# Designing a minibinder for an iron-molybdenum cofactor biosynthesis domain

The target is a bacterial dinitrogenase iron-molybdenum cofactor biosynthesis domain-containing protein.

Target sequence: MNHKKTLMKKIAVPSSNGLLGVHFGHCEHFYIYETEGGKVKKKEVITPPPHQPDLYPAWLNEKKVTHVIAGGMGQKAIDNFKSKSINIHTGAPQKSPDEIIQRFLNGTLETTANLCDH

Starting binder sequence: QIIILNMTVEELKKLIEKHKGDVMIGIADKSKGEKKITFYIFPDKDKEALKEFYKELKKEKSKIIFVQLGDKLNIPLSLKNLIEYYLNIKQ

The predicted pose of the binder on its target:
């Protein structure tokens, strides 16, 4: 059974200086992409609230985010996102959010398991 | 080049009516103390979505701050400066 709703994703990317942020909790903006059938329908660029422990997973969950793509993320944040059924992709390269999204949707985004391994 | 326009919905309709191709429209919005910019992307063949979009813009009195014709999903330097201007000017 193929439903258009099963192809929709809402993908958040933390950003600093126009690039994907190295740490999930240190960003100037969040880019949030609403996609359907592998194509971007809507993009939001939002100044997030000041960072506090556990704030961003709840804030992104309220916005109905389904996926997060980040460089690095601490285990506490990972567990928090998992508790909200939000898919997490870490180890993404420091490229612009638009480029990250295109590579993700095309299946060509290469990630590392952990930034500390390099 | 990207032209940053402060245009009415009627002006936007006229601009898009003459254009064949994809369109990206940037809207400045403020909700619950959040400042955000929303970019809506309309493929050339999705013109019915534009009818509902125009109604929503008029109803919400939305501010159109950006229009790009023949859209490619990228971020030019001028768009970065626009984002910083509308989201927050540093004090």
């Amino acid at each position: 059974m193929n439903h258009k709703k099963t192809l929709m994703k809402k993908i958040a990317v933390p950003s600093s200086n126009g690039l994907l942020g190295v740490h999930f909790g240190h960003c100037e903006h969040f880019y949030i992409y609403e996609t359907e059938g592998g194509k971007v329908k809507k993009k939001e660029v939002i100044t997030p609230p000041p960072h506090q422990p556990d704030l961003y997973p709840a804030w992104l969950n309220e916005k109905k985010v389904t996926h997060v793509i980040a460089g690095g993320m601490g285990q506490k944040a990972i567990d928090n996102f998992k508790s909200k059924s939000i898919n997490i992709h870490t180890g993404a390269p420091q490229k612009s959010p638009d480029e990250i999204i295109q590579r993700f949707l095309n299946g060509t985004l290469e990630t590392t398991a952990n930034l500390c391994d390099h | 080049q990207i032209i940053i326009l402060n245009m009415t919905v009627e002006e936007l309709k006229k601009l898009i009516e003459k254009h064949k191709g994809d369109v990206m429209i940037g809207i400045a919005d403020k909700s619950k103390g959040e400042k955000k910019i929303t970019f809506y992307i309309f493929p050339d063949k999705d013109k019915e979505a534009l009818k509902e979009f125009y109604k929503e813009l008029k109803k919400e009195k939305s501010k159109i701050i950006f229009v790009q014709l023949g859209d490619k999903l990228n971020i030019p330097l001028s768009l970065k400066n626009l984002i910083e201007y509308y989201l927050n000017i540093k004090q």

All structures and binding outcomes here are computed, not measured.

## 1. E34Y, I37Y and L73K

In the starting design, our first baseline, strand residue E34 hydrogen-bonds to the target's W59 and forms a salt bridge with its K63. Nearby I37 pairs backbone to backbone with target V45, and loop residue L73 rests on target V40.

Once E34Y, I37Y and L73K are introduced, the design is predicted to become a far weaker binder. No reliable pose emerges. Losing a charge pair and a hydrophobic contact together may be too costly.

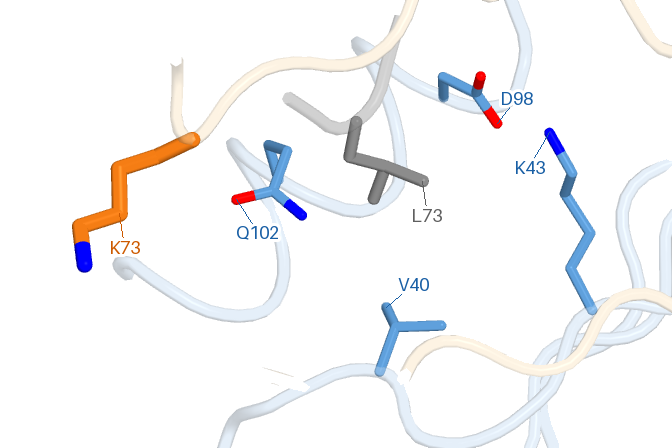
L73K overlaid on the baseline pose near target V40, K43, D98 and Q102, with the old side chain gray, the new one orange and target residues blue. Here and below, any dashes link polar atoms that lie close in one sampled model; the text follows the consensus of the predictions, so the two can differ.

## 2. K36Y and L79R

Strand residue K36 forms a salt bridge with target E44 and lies against target I46. Loop residue L79 has no stable target contact.

The model output for this pair is severely impaired binding, without a dependable pose. Tyrosine cannot replace the salt bridge, though arginine might also disturb the binder's own packing.

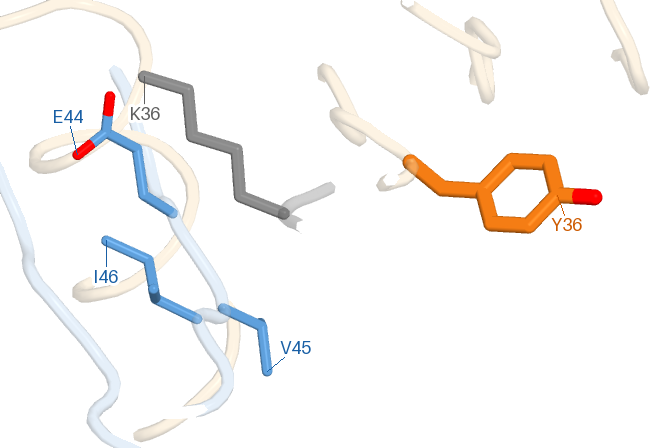
K36Y overlaid on the baseline pose beside target E44, V45 and I46.

## 3. K36D, F39Y and I83M

Besides K36, this candidate changes F39, which pairs with target K43's backbone and packs against target K43 and V45. Helix residue I83 only grazes that valine.

The variant is predicted to bind much less strongly, and its placement is uncertain. Aspartate would face a like charge in target E44, one plausible cause.

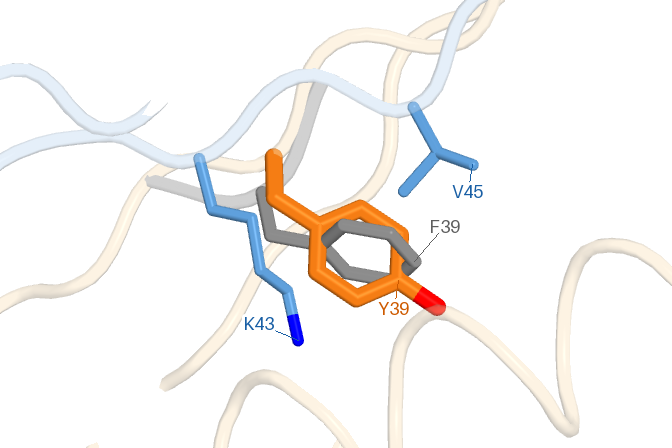
F39Y overlaid on the baseline pose beside target K43 and V45.

## 4. T38D, F39E and I75L

T38 lies against target K42 and E44, next to F39 on the pairing strand. Loop residue I75 brushes target Y31, K43 and D98.

With these swaps, predicted binding becomes far weaker, and the model cannot settle on a complex. Acids might seem suited to the target's lysines, but they remove nonpolar surface and add charge near its E44.

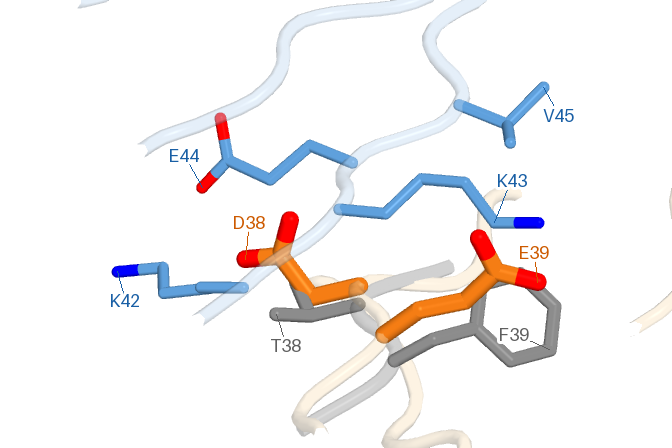
F39E and T38D overlaid on the baseline pose along target K42, K43, E44 and V45.

## 5. F39L, Y40F and K80E

F39 covers target K43 and V45, Y40 leans on target K42, and helix residue K80 lightly touches target N17 and G18.

The model reports greatly impaired binding, with no trustworthy pose. Both strand swaps are conservative, but the accompanying charge reversal prevents us from blaming either.

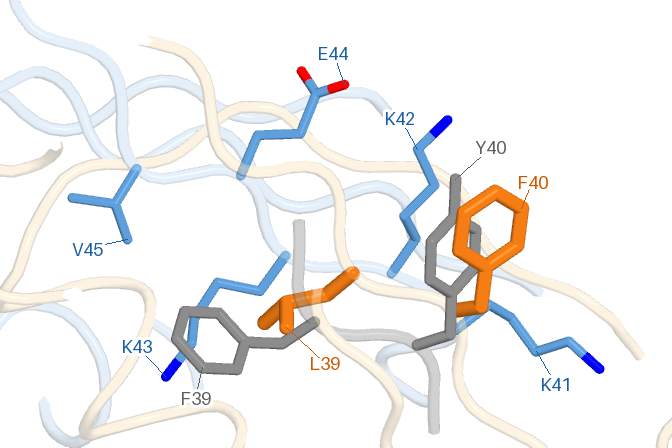
F39L and Y40F overlaid on the baseline pose along target K41 to V45.

## 6. P43Y, P76F and N88F

Neither P43 on the strand nor P76 in a loop holds a steady target contact. Helix residue N88 just reaches target T47.

This variant is expected to bind much more strongly, and it becomes the baseline. Y43 packs against target K39 and V40 and hydrogen-bonds to that valine's backbone. F88 covers target H29, V45 and I46, and its backbone hydrogen-bonds to the histidine. F76 has no lasting contact in this pose. Aromatic rings likely extend the buried surface, although the credit cannot be divided.

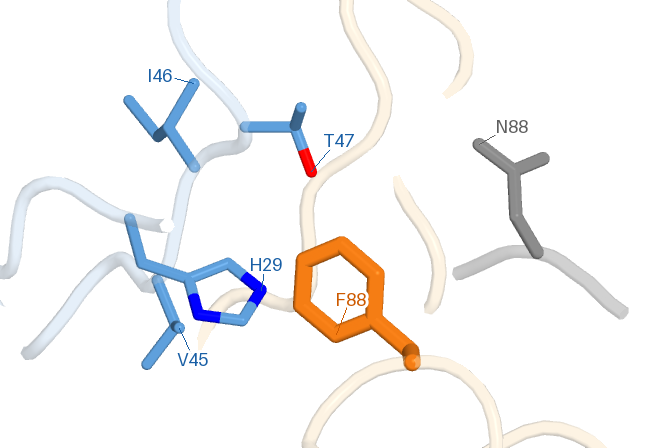
N88F, with the old binder overlaid on the new pose, near target H29, V45, I46 and T47.

## 7. F39W and Y43M

F39 sits on target K43 and V45, while Y43 engages target K39 and V40.

Once both swaps are made, the design is expected to be a much weaker binder. W39 keeps phenylalanine's contacts, but M43 touches only target K39. Losing the hydrogen bond and the packing at target V40 may contribute, as may tryptophan's bulk.

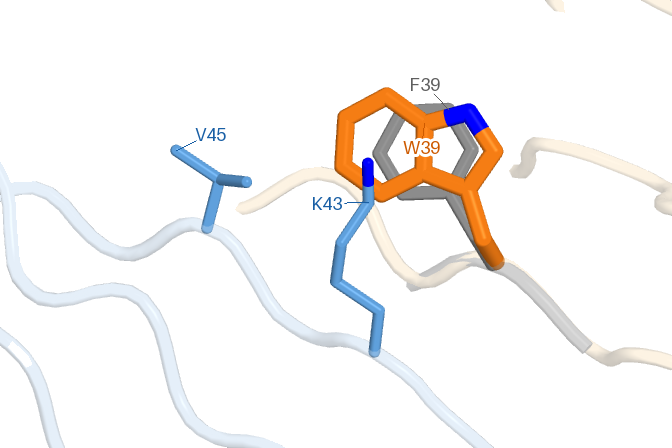
F39W beside target K43 and V45.

## 8. E34D, K35N and Y43W

E34 holds target W59 and K63, K35 pairs with target T47's backbone, and Y43 hydrogen-bonds to target V40's backbone.

The computed result is sharply impaired binding. D34 keeps the salt bridge and meets target I46, but loses the bond to target W59, perhaps because it is shorter. N35 preserves the pairing. W43 retains its hydrogen bond yet stops packing on target V40, another possible cost.

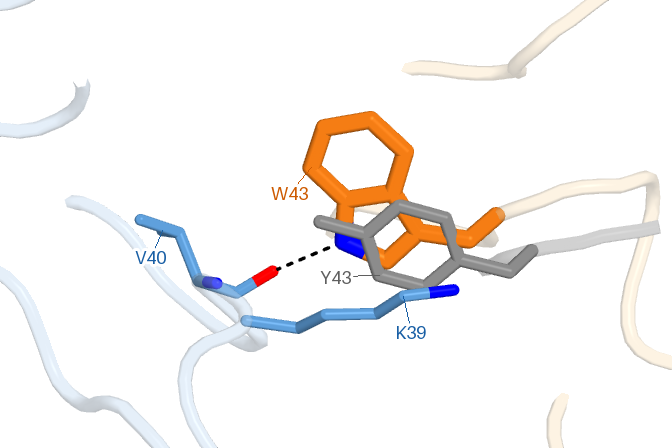
Y43W beside target K39 and V40.

## 9. F88Y and Q91E

F88 lies over target H29, V45 and I46. Q91, at the binder's end, has no regular partner.

This variant is predicted to bind about as strongly, so the baseline stays. Y88 still packs on target H29 and V45 and adds hydrogen bonds to target V45 and T47, while E91 skims target N17 and E28. The new bonds may merely replace bonds to water.

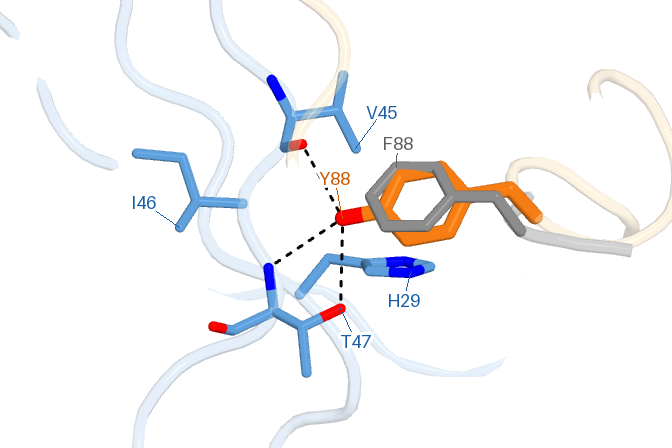
F88Y among target H29, V45, I46 and T47.

## 10. I37V and I75P

I37 pairs with target V45 through its backbone. In the current baseline, I75 makes no consistent target contact.

With I37V and I75P, the design becomes a tighter binder in the prediction, and both swaps are carried forward. V37 maintains the pairing, and P75 packs against target V40. In this new baseline, F76 also contacts the target, so proline may help by shaping the loop. Valine's share is unknown.

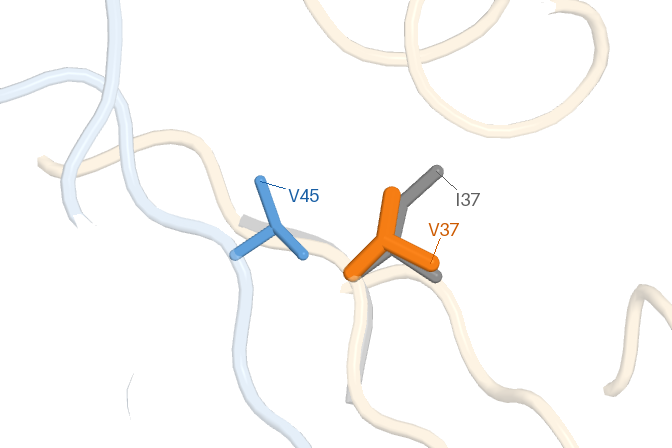
I37V beside target V45.

## 11. F76I and F88V

F76 now packs against target V40, D98, I101 and Q102, and F88 against target E28 and H29.

The model returns impaired binding for this pair. I76 keeps only target D98 and Q102, and V88 hardly reaches target H29. These smaller, branched side chains apparently cannot cover what the rings do.

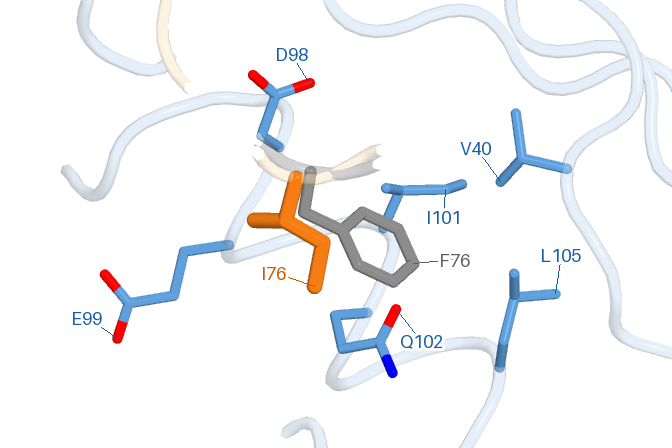
F76I near target V40, D98, I101 and Q102.

## 12. F39Y and F76H

F39 pairs with and packs on target K43. F76 spans target V40 and the helix bearing target I101.

The variant is expected to bind far less strongly. Y39 keeps its contacts and adds target V45, but H76 disengages. Binder I41, P75 and K80 also lose packing on target K41, V40 and G18, respectively. Histidine may be too polar for this patch, though F39Y remains a suspect.

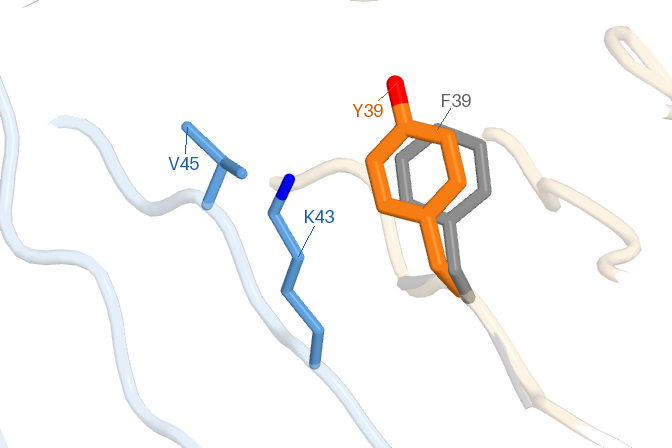
F39Y beside target K43 and V45.

## 13. Y43W, L77K and L87V

Y43 lies along target K39, V40 and K41. Loop residue L77 grazes target K43 and D98, and helix residue L87 packs on target H29 and V45.

Once these swaps are in place, the binder is predicted to be weaker. W43 again keeps the hydrogen bond but gives up packing on target V40. K77 finds no steady partner, V87 makes only glancing contacts, and binder K80 leaves target G18. Poorer hydrophobic fit is a reasonable explanation.

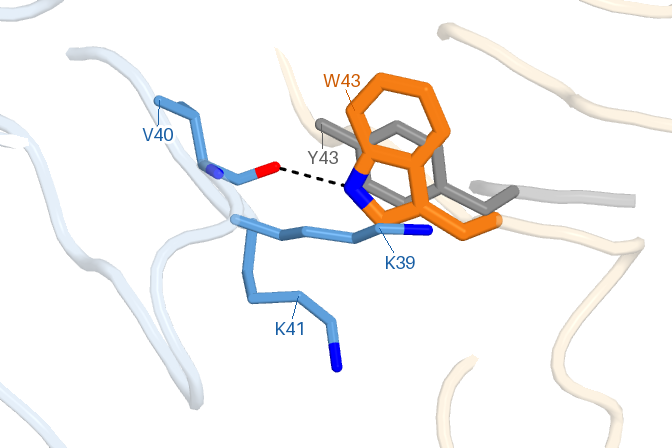
Y43W beside target K39, V40 and K41.

## 14. Y43P and K80L

This candidate restores proline where Y43 engages target K39, V40 and K41, and replaces K80, which rests on target G18.

The modelled outcome is heavily impaired binding. Neither new residue holds a contact, and binder P75, I83 and L87 lose packing. Binder E84 gains a salt bridge with target K43, and binder F88 gains target V45 and I46, evidently without compensating. This supports a role for Y43 without isolating it.

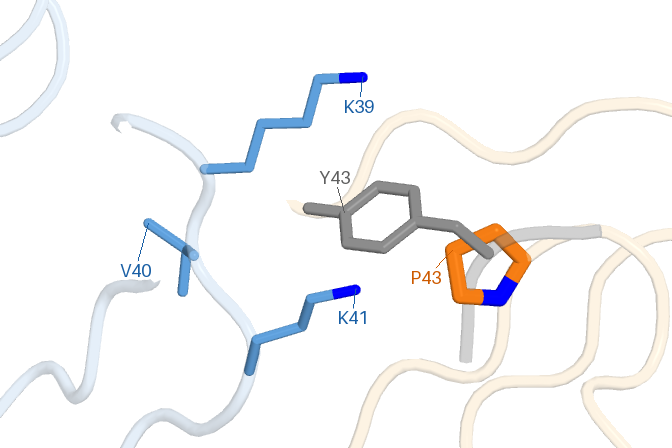
Y43P beside target K39, V40 and K41.

## 15. P75K and L77K

P75 sits against target V40, and L77 lightly contacts target K43 and D98.

This variant is predicted to bind less strongly. K75 makes no stable contact, and K77 only brushes target D98. Between them, binder F76 loses target I101 and Q102, which fits the idea that proline positions the ring.

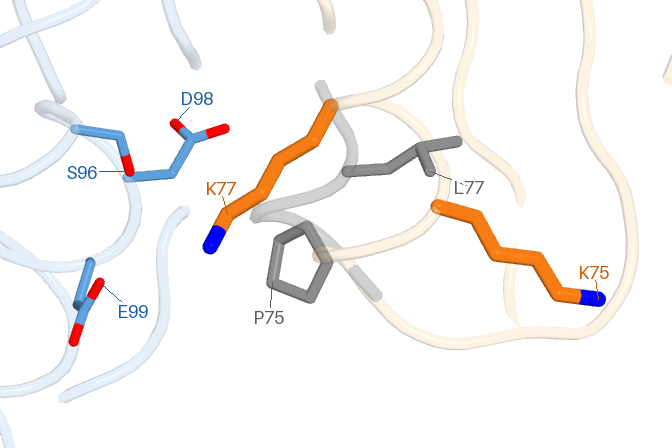
P75K and L77K, with the old binder overlaid on the new pose, near target S96, D98 and E99.

## 16. K35W and F39K

K35 and F39 pair with the backbone of target T47 and K43, respectively, and F39 also packs on that lysine.

With both swaps, the design is computed to be a far weaker binder, lacking a credible pose. Binder K39 would trade a ring for a positive charge beside target K43, which may be unfavorable.

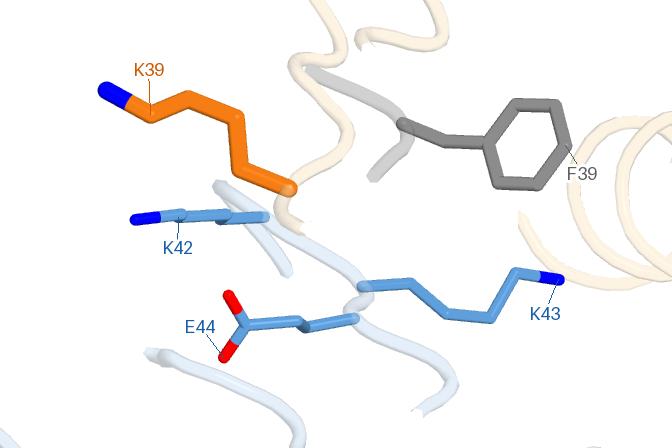
F39K overlaid on the baseline pose near target K42, K43 and E44.

## 17. E34D, V37E and F39W

E34 holds target W59 and K63, while V37 and F39 pair with target V45 and K43.

The prediction is strongly impaired binding. Backbone pairing survives, but D34 again loses target W59 while keeping its salt bridge. Binder K80, I83 and L87 lose packing on target G18, V45 and H29, respectively. Charge or bulk on the strand may displace the binder's helix.

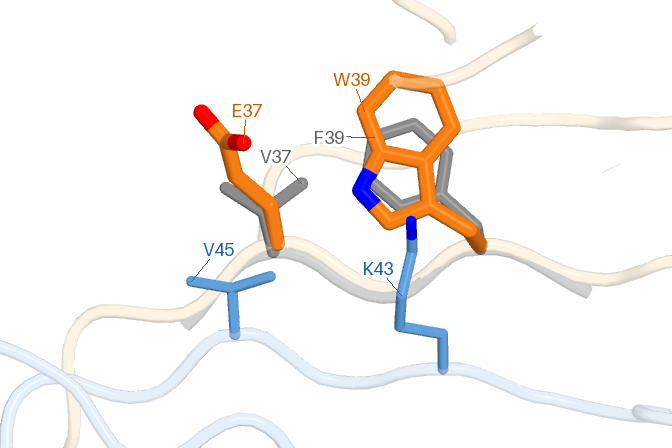
F39W and V37E beside target K43 and V45.

## 18. F39R, P75L and L87S

F39 packs on target K43, P75 on target V40, and L87 on target H29 and V45.

The variant is expected to bind much less strongly, and no convincing pose is found. Changing the strand, loop and helix together plausibly removes too much support.

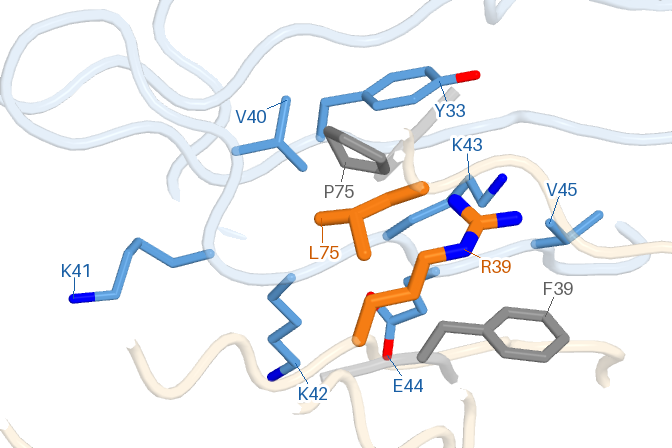
F39R and P75L overlaid on the baseline pose near target Y33 and V40 to V45.

## 19. Y43H, L77W and K80R

Y43 covers target K39, V40 and K41, L77 skims target K43 and D98, and K80 meets target G18.

Once these swaps are introduced, the design is predicted to become a much weaker binder. None of the new residues keeps a steady target contact. Histidine may lack tyrosine's reach, although the other swaps could also contribute.

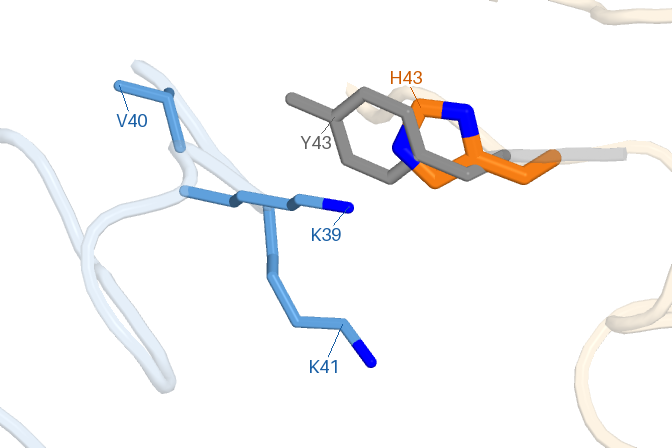
Y43H beside target K39, V40 and K41.

## What the predictions favor

The best design is candidate 10, carrying I37V, P43Y, I75P, P76F and N88F. It is predicted to bind far better than the start, with a confidently modelled interface.

Final binder sequence: QIIILNMTVEELKKLIEKHKGDVMIGIADKSKGEKKVTFYIFYDKDKEALKEFYKELKKEKSKIIFVQLGDKLNPFLSLKNLIEYYLFIKQ

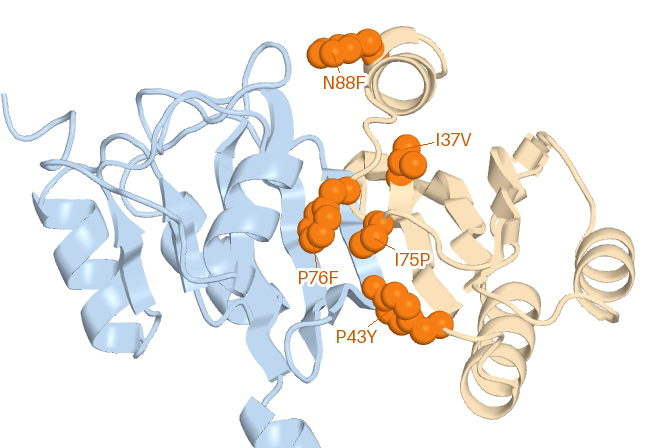
The final complex, with the target pale blue, the binder pale orange and side chains that differ from the start as orange spheres.

The predictions favor a binder strand that pairs with the target's exposed strand. Binder K35, V37, F39 and I41 bond to the backbone of target T47, V45, K43 and K41, respectively. Charged side chains flank this pairing: a glutamate at binder position 34 reaches target W59 and K63, and a lysine at 36 meets target E44.

Around the strand, the model prefers well-fitted, largely nonpolar side chains. On the binder, these are tyrosine at 43 and proline at 75 against target V40, phenylalanine at 76 against target V40 and I101, and leucine at 87 against target H29 and V45. Position 88 suits phenylalanine or tyrosine beside target H29.

Avoid shrinking these side chains, making the loop's contact residues polar or charged, or placing like charges opposite each other. Keep binder F39 and Y43, since every candidate replacing either is predicted to bind worse, even with another aromatic ring. Because all swaps come in combinations, these preferences at individual positions remain inferences.